A proline at the start of a short helix marks the middle of this site on the archaeal flagellin N-terminal-like domain protein of Haloquadratum walsbyi. The starting design, a 69-residue minibinder with two helices, rests its first helix across that ring. Every structure and outcome discussed here is computed, and none has been measured.

Target: MSGTAVLTSMAGCATIRDFTSDVALEEVNVFNMVDRQIKGSIEVVAPAGDIVIERTFELEHEQDQNIADVFGVTGEYVVNVELINTEIAGTSQAIKTVSIDDTNEQRIGAVLNTTQASEPIVIRVGTTPKDFLEVGN

Starting design: SYLLKMLKKDLKAQKKRLPIIRSRIRFLEKQPDESEEIEEALKKLRAIRRETKNTIRELIREIKEVMAQ

Computed backbone of the complex, before any changes:
């Protein structure tokens, strides 16, 4: 009846995340290093201007949210993080343009932190947790 | 530490992805293949496999570095 060989491997054009989603770092990640619950939203705009992510988050201390299926192309992505009904050291929003040169390896991380560094919401590109969680040290 | 916990979590996840990727590549390579769609899928999967291997190597290096502190 159906040509089902088409099903399996054409769907394999799908990202690795279809097989092991929500286990670890994905394409866009939010980390709460603040010692309380933080609620907020994250919006990501792709190089062509499309909003590819619009999500809310509610994260306890040392919790993270990981979002797959974001990068369709290389280029500059605009990341907007807004906190809901709260501030971290007087800051409730951060917006940053980041460059994604390798959609398979690179990841965006938004880190909510109260360190003595001047940047309570850090948005950056990396590949492993160290690139995000060792900020300022 | 939270950093070490996350490094180990990500390493475990990446290692789980490799057999799945290899299996999908192997399946596509066995198709009677003239299709542009199959060739493009293979190209993407091979790139993902390469980057997954690179990520695993980097995670192992970072774990060793953190544990040496």
């Amino acid at each position: 009846m159906s040509g089902t060989a088409v099903l399996t491997s054409m769907a394999g054009c799908a990202t690795i995340r279809d097989f092991t989603s929500d286990v670890a770092l994905e394409e866009v990640n939010v980390f709460n290093m603040v010692d309380r619950q933080i609620k907020g939203s994250i919006e990501v705009v792709a190089p062509a201007g499309d909003i590819v992510i619009e999500r809310t988050f509610e994260l306890e201390h040392e919790q993270d949210q990981n979002i797959a299926d974001v990068f369709g192309v290389t280029g500059e992505y605009v990341v907007n993080v807004e906190l809901i009904n709260t501030e971290i050291a007087g800051t409730s929003q951060a917006i940053k343009t980041v460059s994604i040169d390798d959609t398979n390896e690179q990841r965006i991380g938004a880190v909510l932190n109260t360190t003595q560094a001047s940047e309570p919401i850090v948005i950056r590109v990396g590949t492993t947790p160290k690139d995000f969680l060792e900020v300022g040290n | 530490s939270y950093l070490l916990k996350m490094l180990k979590k990500d390493l475990k996840a990446q290692k789980k992805r490799l057999p799945i990727i290899r299996s999908r590549i192997r399946f596509l390579e066995k198709q009677p293949d003239e299709s542009e769609e199959i060739e493009e899928a293979l190209k993407k999967l091979r790139a993902i496999r390469r980057e997954t291997k690179n990520t695993i190597r980097e995670l192992i290096r970072e774990i060793k570095e953190v544990m040496a502190q």

The proline is target P129, covered by binder L3, M6, L7 and D10. The binder's second helix runs past target N104, T128 and K130. Each trial makes substitutions in the parent sequence, the best design so far, and they carry forward only where stated.

## Trial 1

What do Q14->E, I38->V and A41->V do together?

Computed binding goes down. Binder Q14 only grazes target R107 in the parent sequence, and I38 and A41, on the second helix, have no lasting contact with the target. The variant cannot be placed reliably, so the contacts leave the loss unexplained.

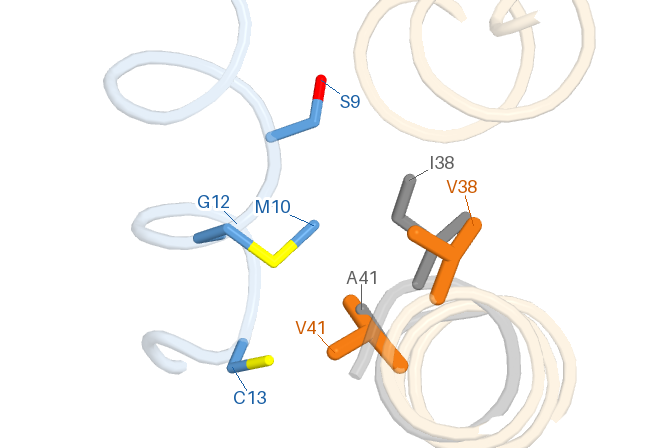
Binder A41->V and I38->V near target S9, M10, G12 and C13, with old side chains gray, new ones orange and target residues blue. Here and below, any dashes link polar atoms that lie close in one sampled model; the description keeps to bonds found in a majority of the models.

## Trial 2

How does the first helix respond to D10->S and R24->K?

The pair is predicted to bind far better, and this becomes the parent sequence. Binder D10 touches target A24, L25 and P129 and forms a salt bridge with R107; the smaller serine keeps only P129. Where binder R24 simply lies against target F19, lysine also hydrogen-bonds to the F19 backbone, touches V23 and pairs with D22.

The binder shifts, bringing its I20 onto target V23 and its L45 onto F19. A better seat on this nonpolar patch may outweigh the lost salt bridge, but neither substitution can be credited alone.

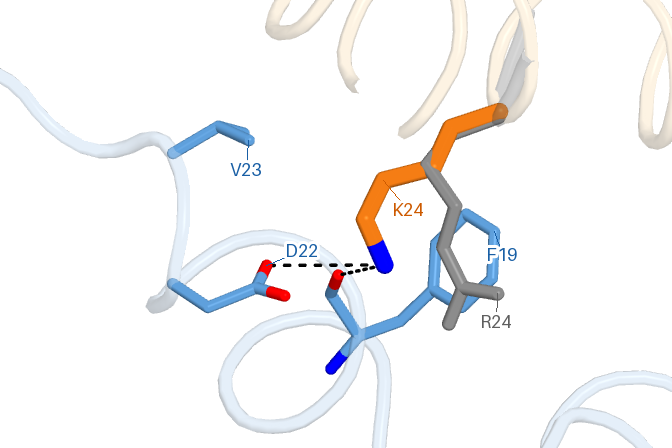
Binder R24->K with target F19, D22 and V23.

## Trial 3

What follows when R17->M and E62->L replace two charges with nonpolar groups?

The calculation strongly disfavors them. Binder R17 hydrogen-bonds to the backbone of target V23 and A24, and binder E62 to target T128. Neither new side chain can make those bonds, which may be why no dependable binding arrangement emerges.

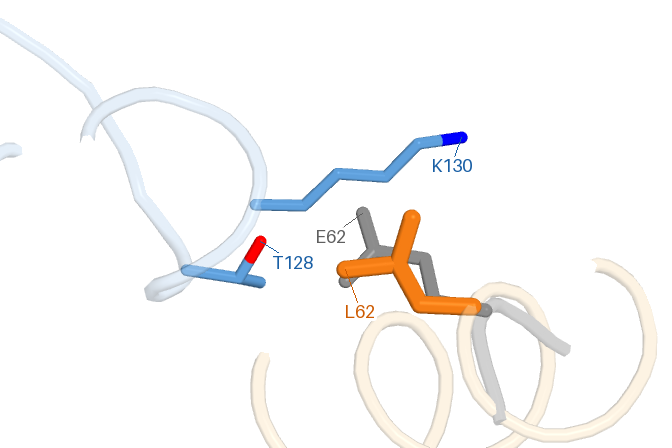
Binder E62->L with target T128 and K130.

## Trial 4

What is the effect of Y2->T alone?

It is predicted to be deleterious. Binder Y2, at the start of the first helix, lies against target M33, E62 and L133. Threonine keeps the first two and hydrogen-bonds to target E62, but loses L133, while binder L3 leaves target K130. New contacts elsewhere apparently fail to make up for the ring's nonpolar reach.

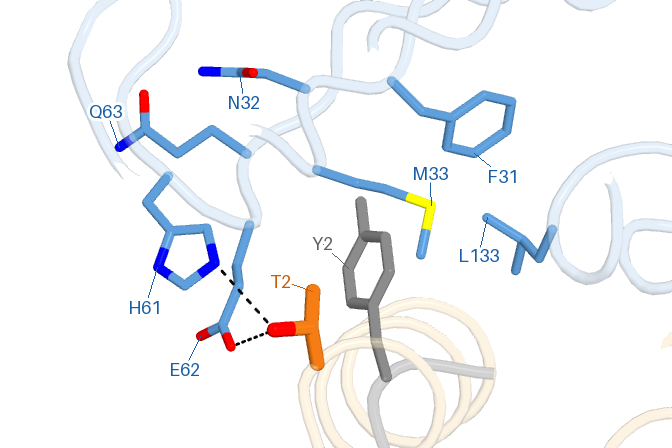
Binder Y2->T with target M33, E62 and L133.

## Trial 5

How do K9->Q and I21->M fare?

They underperform badly in silico, with no reliable placement on the target. In the parent sequence, K9 forms a salt bridge with target D64, and I21 meets target V23. Glutamine removes the charge and methionine trades a branched side chain for a flexible one; either could loosen the first helix's hold.

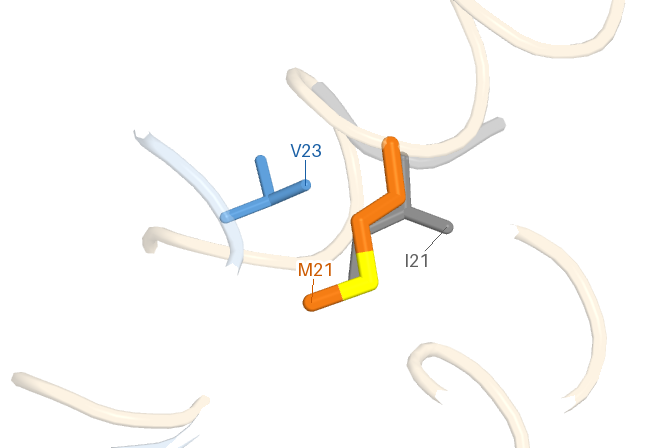
Binder I21->M with target V23.

## Trial 6

What happens with K9->Y, E62->N and Q69->Y?

Computed binding drops sharply, and the binder's position becomes uncertain. Tyrosine cannot replace the charge that K9 offers target D64, and asparagine may be too short to copy binder E62's bond to target T128. The terminal Q69 has no regular contact to lose. The three effects cannot be separated.

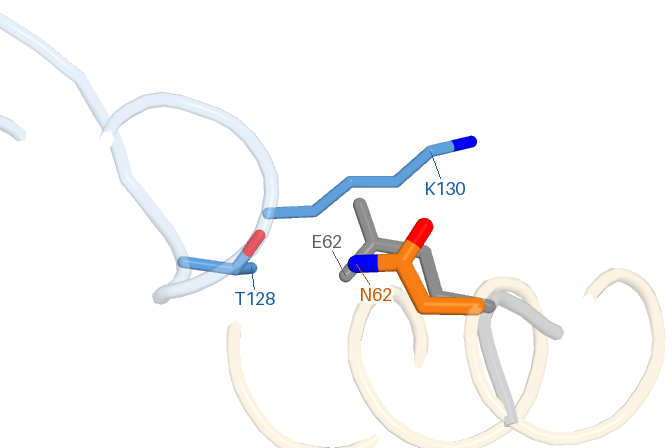
Binder E62->N with target T128 and K130.

## Trial 7

What comes of L28->F and K44->N, one on each helix?

The variant is predicted to bind far worse. Binder L28 nestles against target M10 and F19, while K44 touches target T20 and pairs with D69. Phenylalanine might crowd the first patch, and asparagine gives up reach and charge, but there is no trustworthy model of the complex to check either idea.

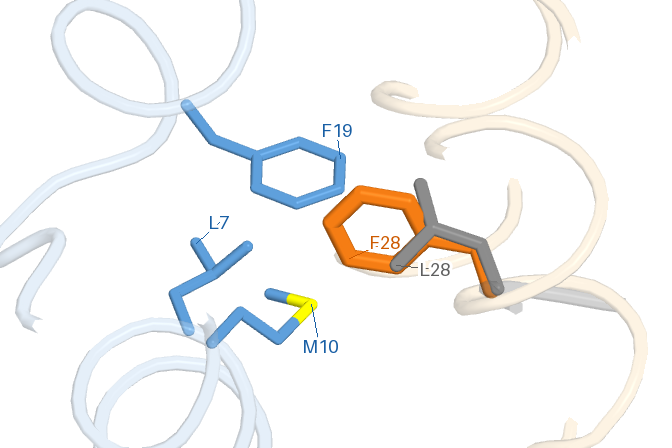
Binder L28->F with target L7, M10 and F19.

## Trial 8

How do D33->N, E51->K and T55->R, which make the binder more positive, affect it?

The calculation disfavors the set. Loop position 33 stays clear of the target. Binder K51 escapes the like charge of target E105 and hydrogen-bonds to N104 and the T103 backbone. Binder T55 hardly reaches target R107, whereas arginine touches L25 and forms a salt bridge with E26, but also sits close to positive R107. That repulsion may offset the gains: extra contacts do not guarantee a better prediction.

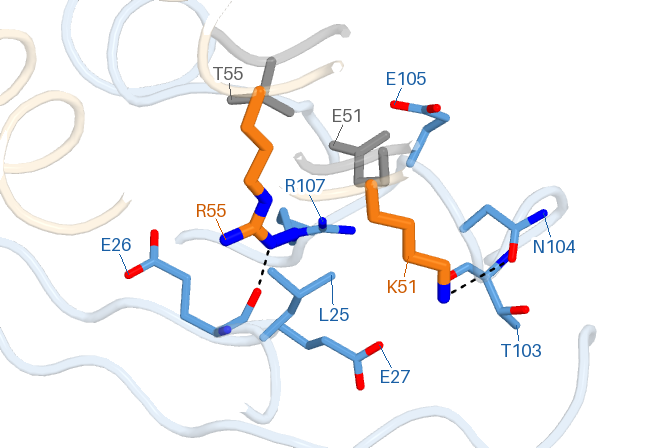
Binder E51->K and T55->R with target L25, E26, T103, N104, E105 and R107.

## Trial 9

What does R17->V do by itself?

It is predicted to be strongly deleterious, and no convincing bound arrangement remains. Valine cannot reproduce arginine's hydrogen bonds to the backbone of target V23 and A24. It is also nonpolar and branches next to the backbone, which suits helices poorly, so the cost may reflect what is added as well as what is removed.

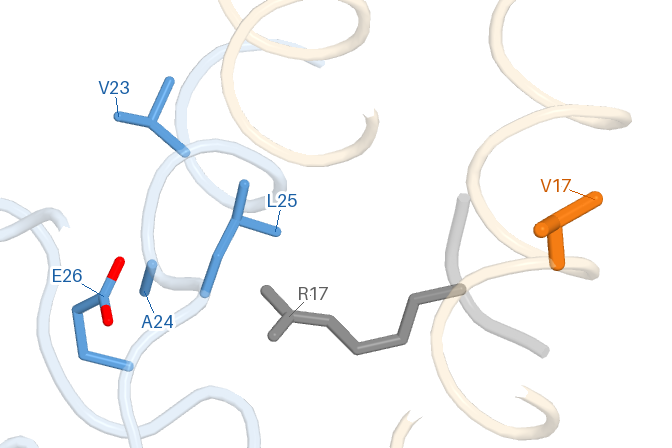
Binder R17->V with target V23, A24, L25 and E26.

## Trial 10

Where do K24->E and L28->I leave the design?

Computed binding falls steeply, and the variant has no well-defined position. Glutamate puts a negative charge where binder K24 pairs with target D22, and cannot donate a hydrogen bond to the F19 backbone. This is a plausible cause, although isoleucine may also fit target M10 and F19 less well than leucine.

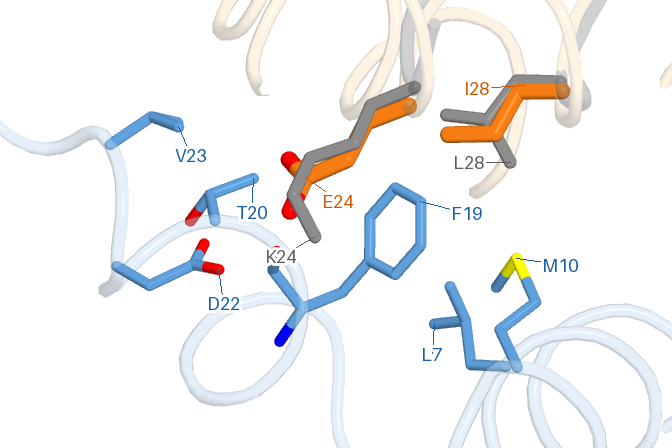
Binder K24->E and L28->I with target M10, F19, D22 and V23.

## Trial 11

What results from combining Y2->I with E62->M?

The combination underperforms by a wide margin in silico. Binder I2 keeps target M33 and finds H61, but loses target E62 and L133. Binder M62 touches target K130 and E134 and gives up the hydrogen bond to T128. The binder shifts, and its L3 and M6 lose contacts too, suggesting that this whole end is less well seated.

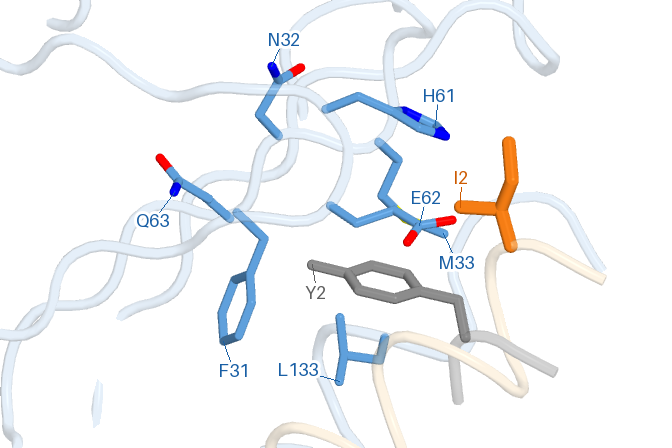
Binder Y2->I with target M33, H61, E62 and L133.

## Trial 12

How does L59->Q, on the second helix, compare with the parent sequence?

It is predicted to bind worse. Both side chains rest on target T128, so the contacts do not explain the difference. Possibly a polar amide pays for shedding water here without gaining a hydrogen bond.

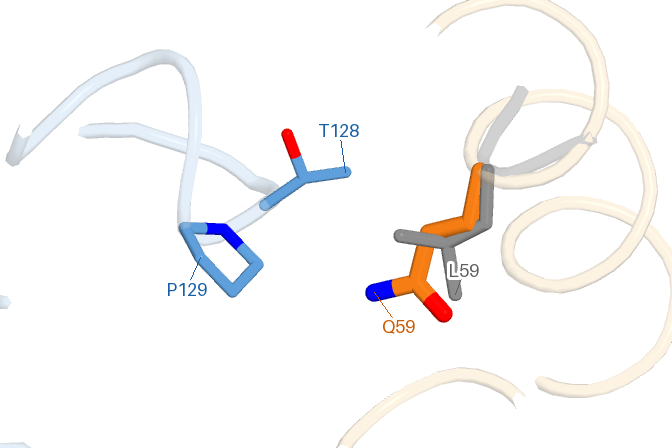
Binder L59->Q with target T128 and P129.

## Trial 13

What do Y2->K and K24->R bring?

They are heavily disfavored by the calculation, which cannot settle on a complex. Lysine puts a charge where the binder's ring covers nonpolar target M33 and L133. Arginine restores the starting residue at 24, perhaps forfeiting lysine's bonds to target F19 and D22. Either could contribute.

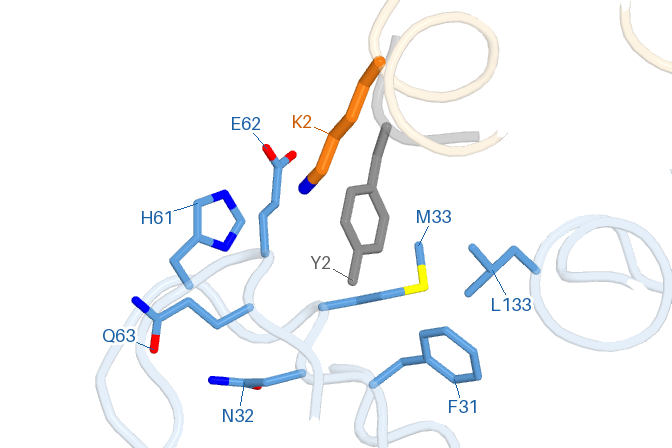
Binder Y2->K with target F31, M33, E62 and L133.

## Trial 14

What happens when Y2->F removes a hydroxyl?

Computed binding goes up, and F2 joins the parent sequence. The ring keeps target M33, E62 and L133 and adds F31. Given the results with threonine, isoleucine and lysine, this suggests that the patch prefers a large aromatic surface, ideally without a polar tip.

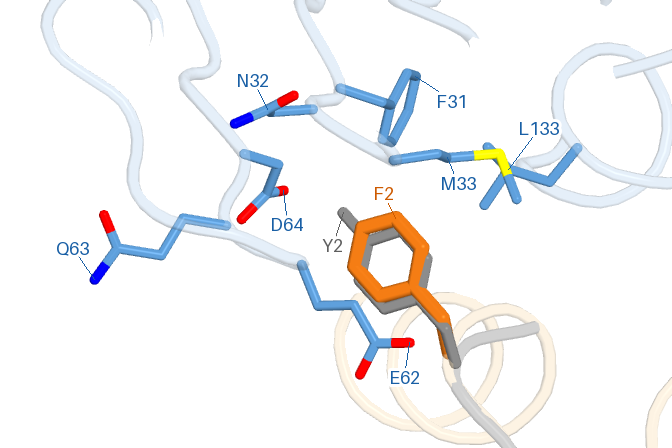
Binder Y2->F with target F31, M33, E62 and L133.

## Trial 15

How does the design respond to S35->Q, L45->W and E62->D?

It underperforms the parent sequence in silico. Binder Q35 newly brushes target I16, and W45 exchanges leucine's contact with target T20 for a hydrogen bond to the F19 backbone. Binder D62 keeps the bond to target T128 and adds a salt bridge with K130. However, binder K9, R17 and K24 lose polar links to target N66, A24 and D22, respectively, so local gains may come at the first helix's expense.

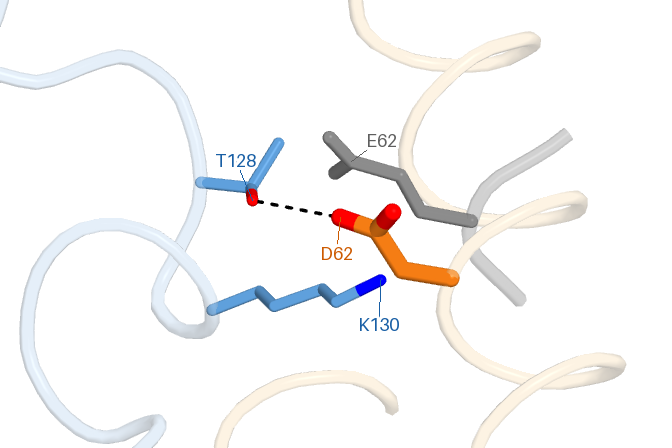
Binder E62->D with target T128 and K130.

## Trial 16

What is the effect of K44->Q?

It is predicted to be neutral, and the parent sequence keeps K44. Lysine lies against target T20, while glutamine only skims I16. The charge at binder position 44 therefore seems to matter little in this setting.

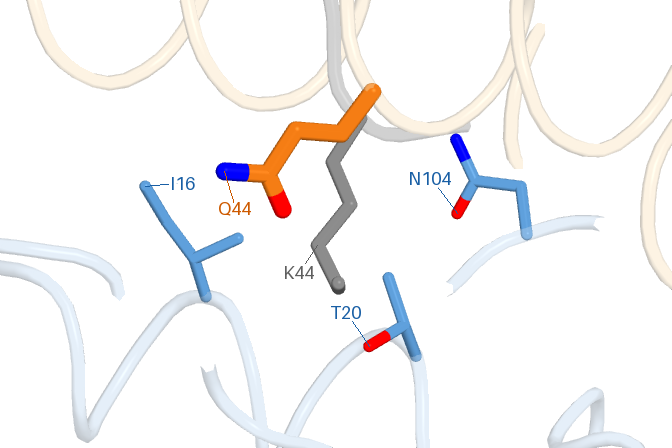
Binder K44->Q with target I16, T20 and N104.

## Trial 17

How do L3->Y, L7->F and E40->L fare together?

They are predicted to be highly deleterious, leaving the binder without a credible placement. Binder L3 fits against target K130 and L133, and L7 against P129, while E40 has no consistent partner. Aromatic rings may be too bulky against this target helix, though neither is tested alone.

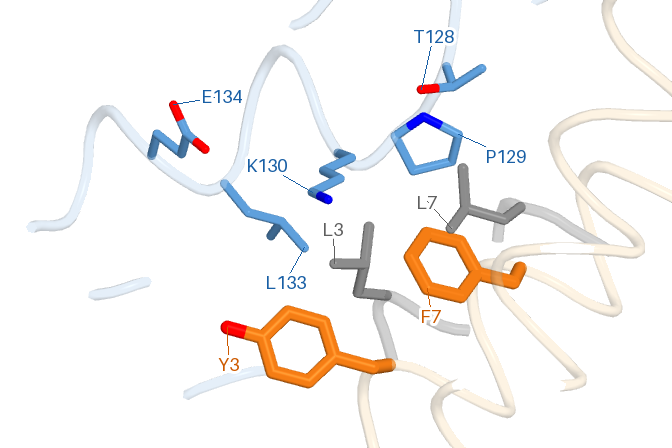
Binder L3->Y and L7->F with target P129, K130 and L133.

## Trial 18

What follows from K9->E, E37->D and E51->I?

Computed binding goes down. Binder K9's salt bridge with target D64 and hydrogen bond to N66 give way to a glutamate facing D64's like charge. Position 37 stays marginal. Binder I51 removes an acid near target D102 and E105 and adds contact with L25, which looks helpful, so the charge reversal at 9 is the likeliest cause.

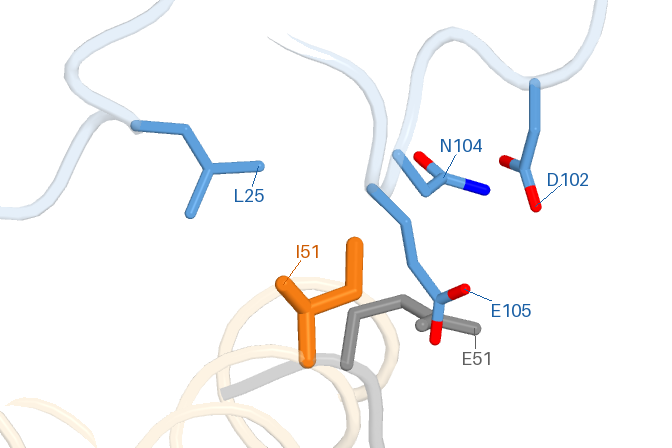
Binder E51->I with target L25, D102, N104 and E105.

## Trial 19

What do R17->S, E40->M and E58->K do together?

They outperform the parent sequence in silico, and all three are kept. Binder E58 sits near the like charge of target D131; lysine turns this into a salt bridge, retains T128 and hydrogen-bonds to T127. Position 40 has no steady contact either way.

Binder S17 keeps target L25 but loses arginine's backbone bonds and salt bridge with E26. Elsewhere, binder S10 gains a hydrogen bond to target E26, and K24 loses its pairing with target D22. The new charge match plausibly drives the gain, but it is not isolated. Arginine at 17 is evidently dispensable in this combination.

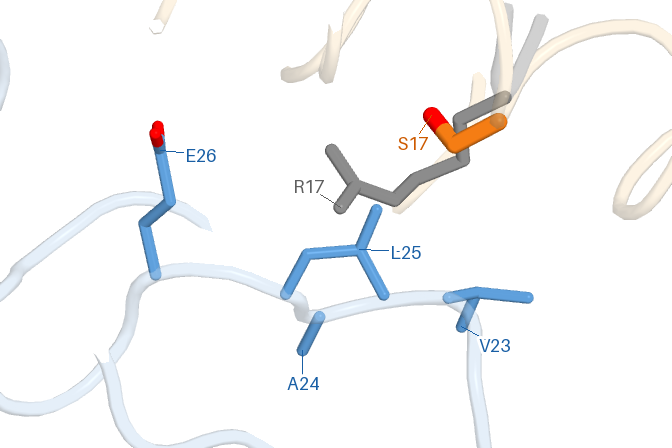
Binder R17->S with target V23, A24, L25 and E26.

## What the predictions favor

The best design comes from trial 19 and is predicted to bind far better than the start. It carries Y2->F, D10->S, R17->S, R24->K, E40->M and E58->K.

Final design: SFLLKMLKKSLKAQKKSLPIIRSKIRFLEKQPDESEEIEMALKKLRAIRRETKNTIRKLIREIKEVMAQ

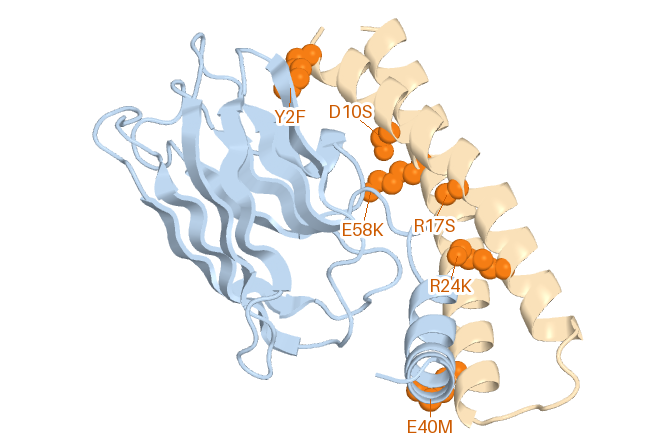
The final complex, with the target pale blue, the binder pale orange and the side chains that differ from the start as orange spheres.

Single substitutions give the clearest guidance: the predictions favor phenylalanine at binder position 2, against target F31, M33 and L133, and leucine over glutamine at 59, against target T128.

Grouped substitutions support the rest less directly. Around target P129 and its helix, they favor binder leucines at 3 and 7 and a small serine at 10, alongside the unvaried M6. Target F19 and V23 suit binder I21, K24 and L28. Lysines at binder positions 9 and 58 complement target D64 and D131, and glutamate at 62 supplies a hydrogen bond to target T128. Binder position 17 accommodates polar arginine or serine, and 44 tolerates glutamine.

The predictions argue against losing the ring at binder position 2 or placing valine at 17. More tentatively, they disfavor acids at 9 or 24, aromatic bulk at 3, 7 or 28, arginine at 55 beside target R107, and replacing the binder's E62.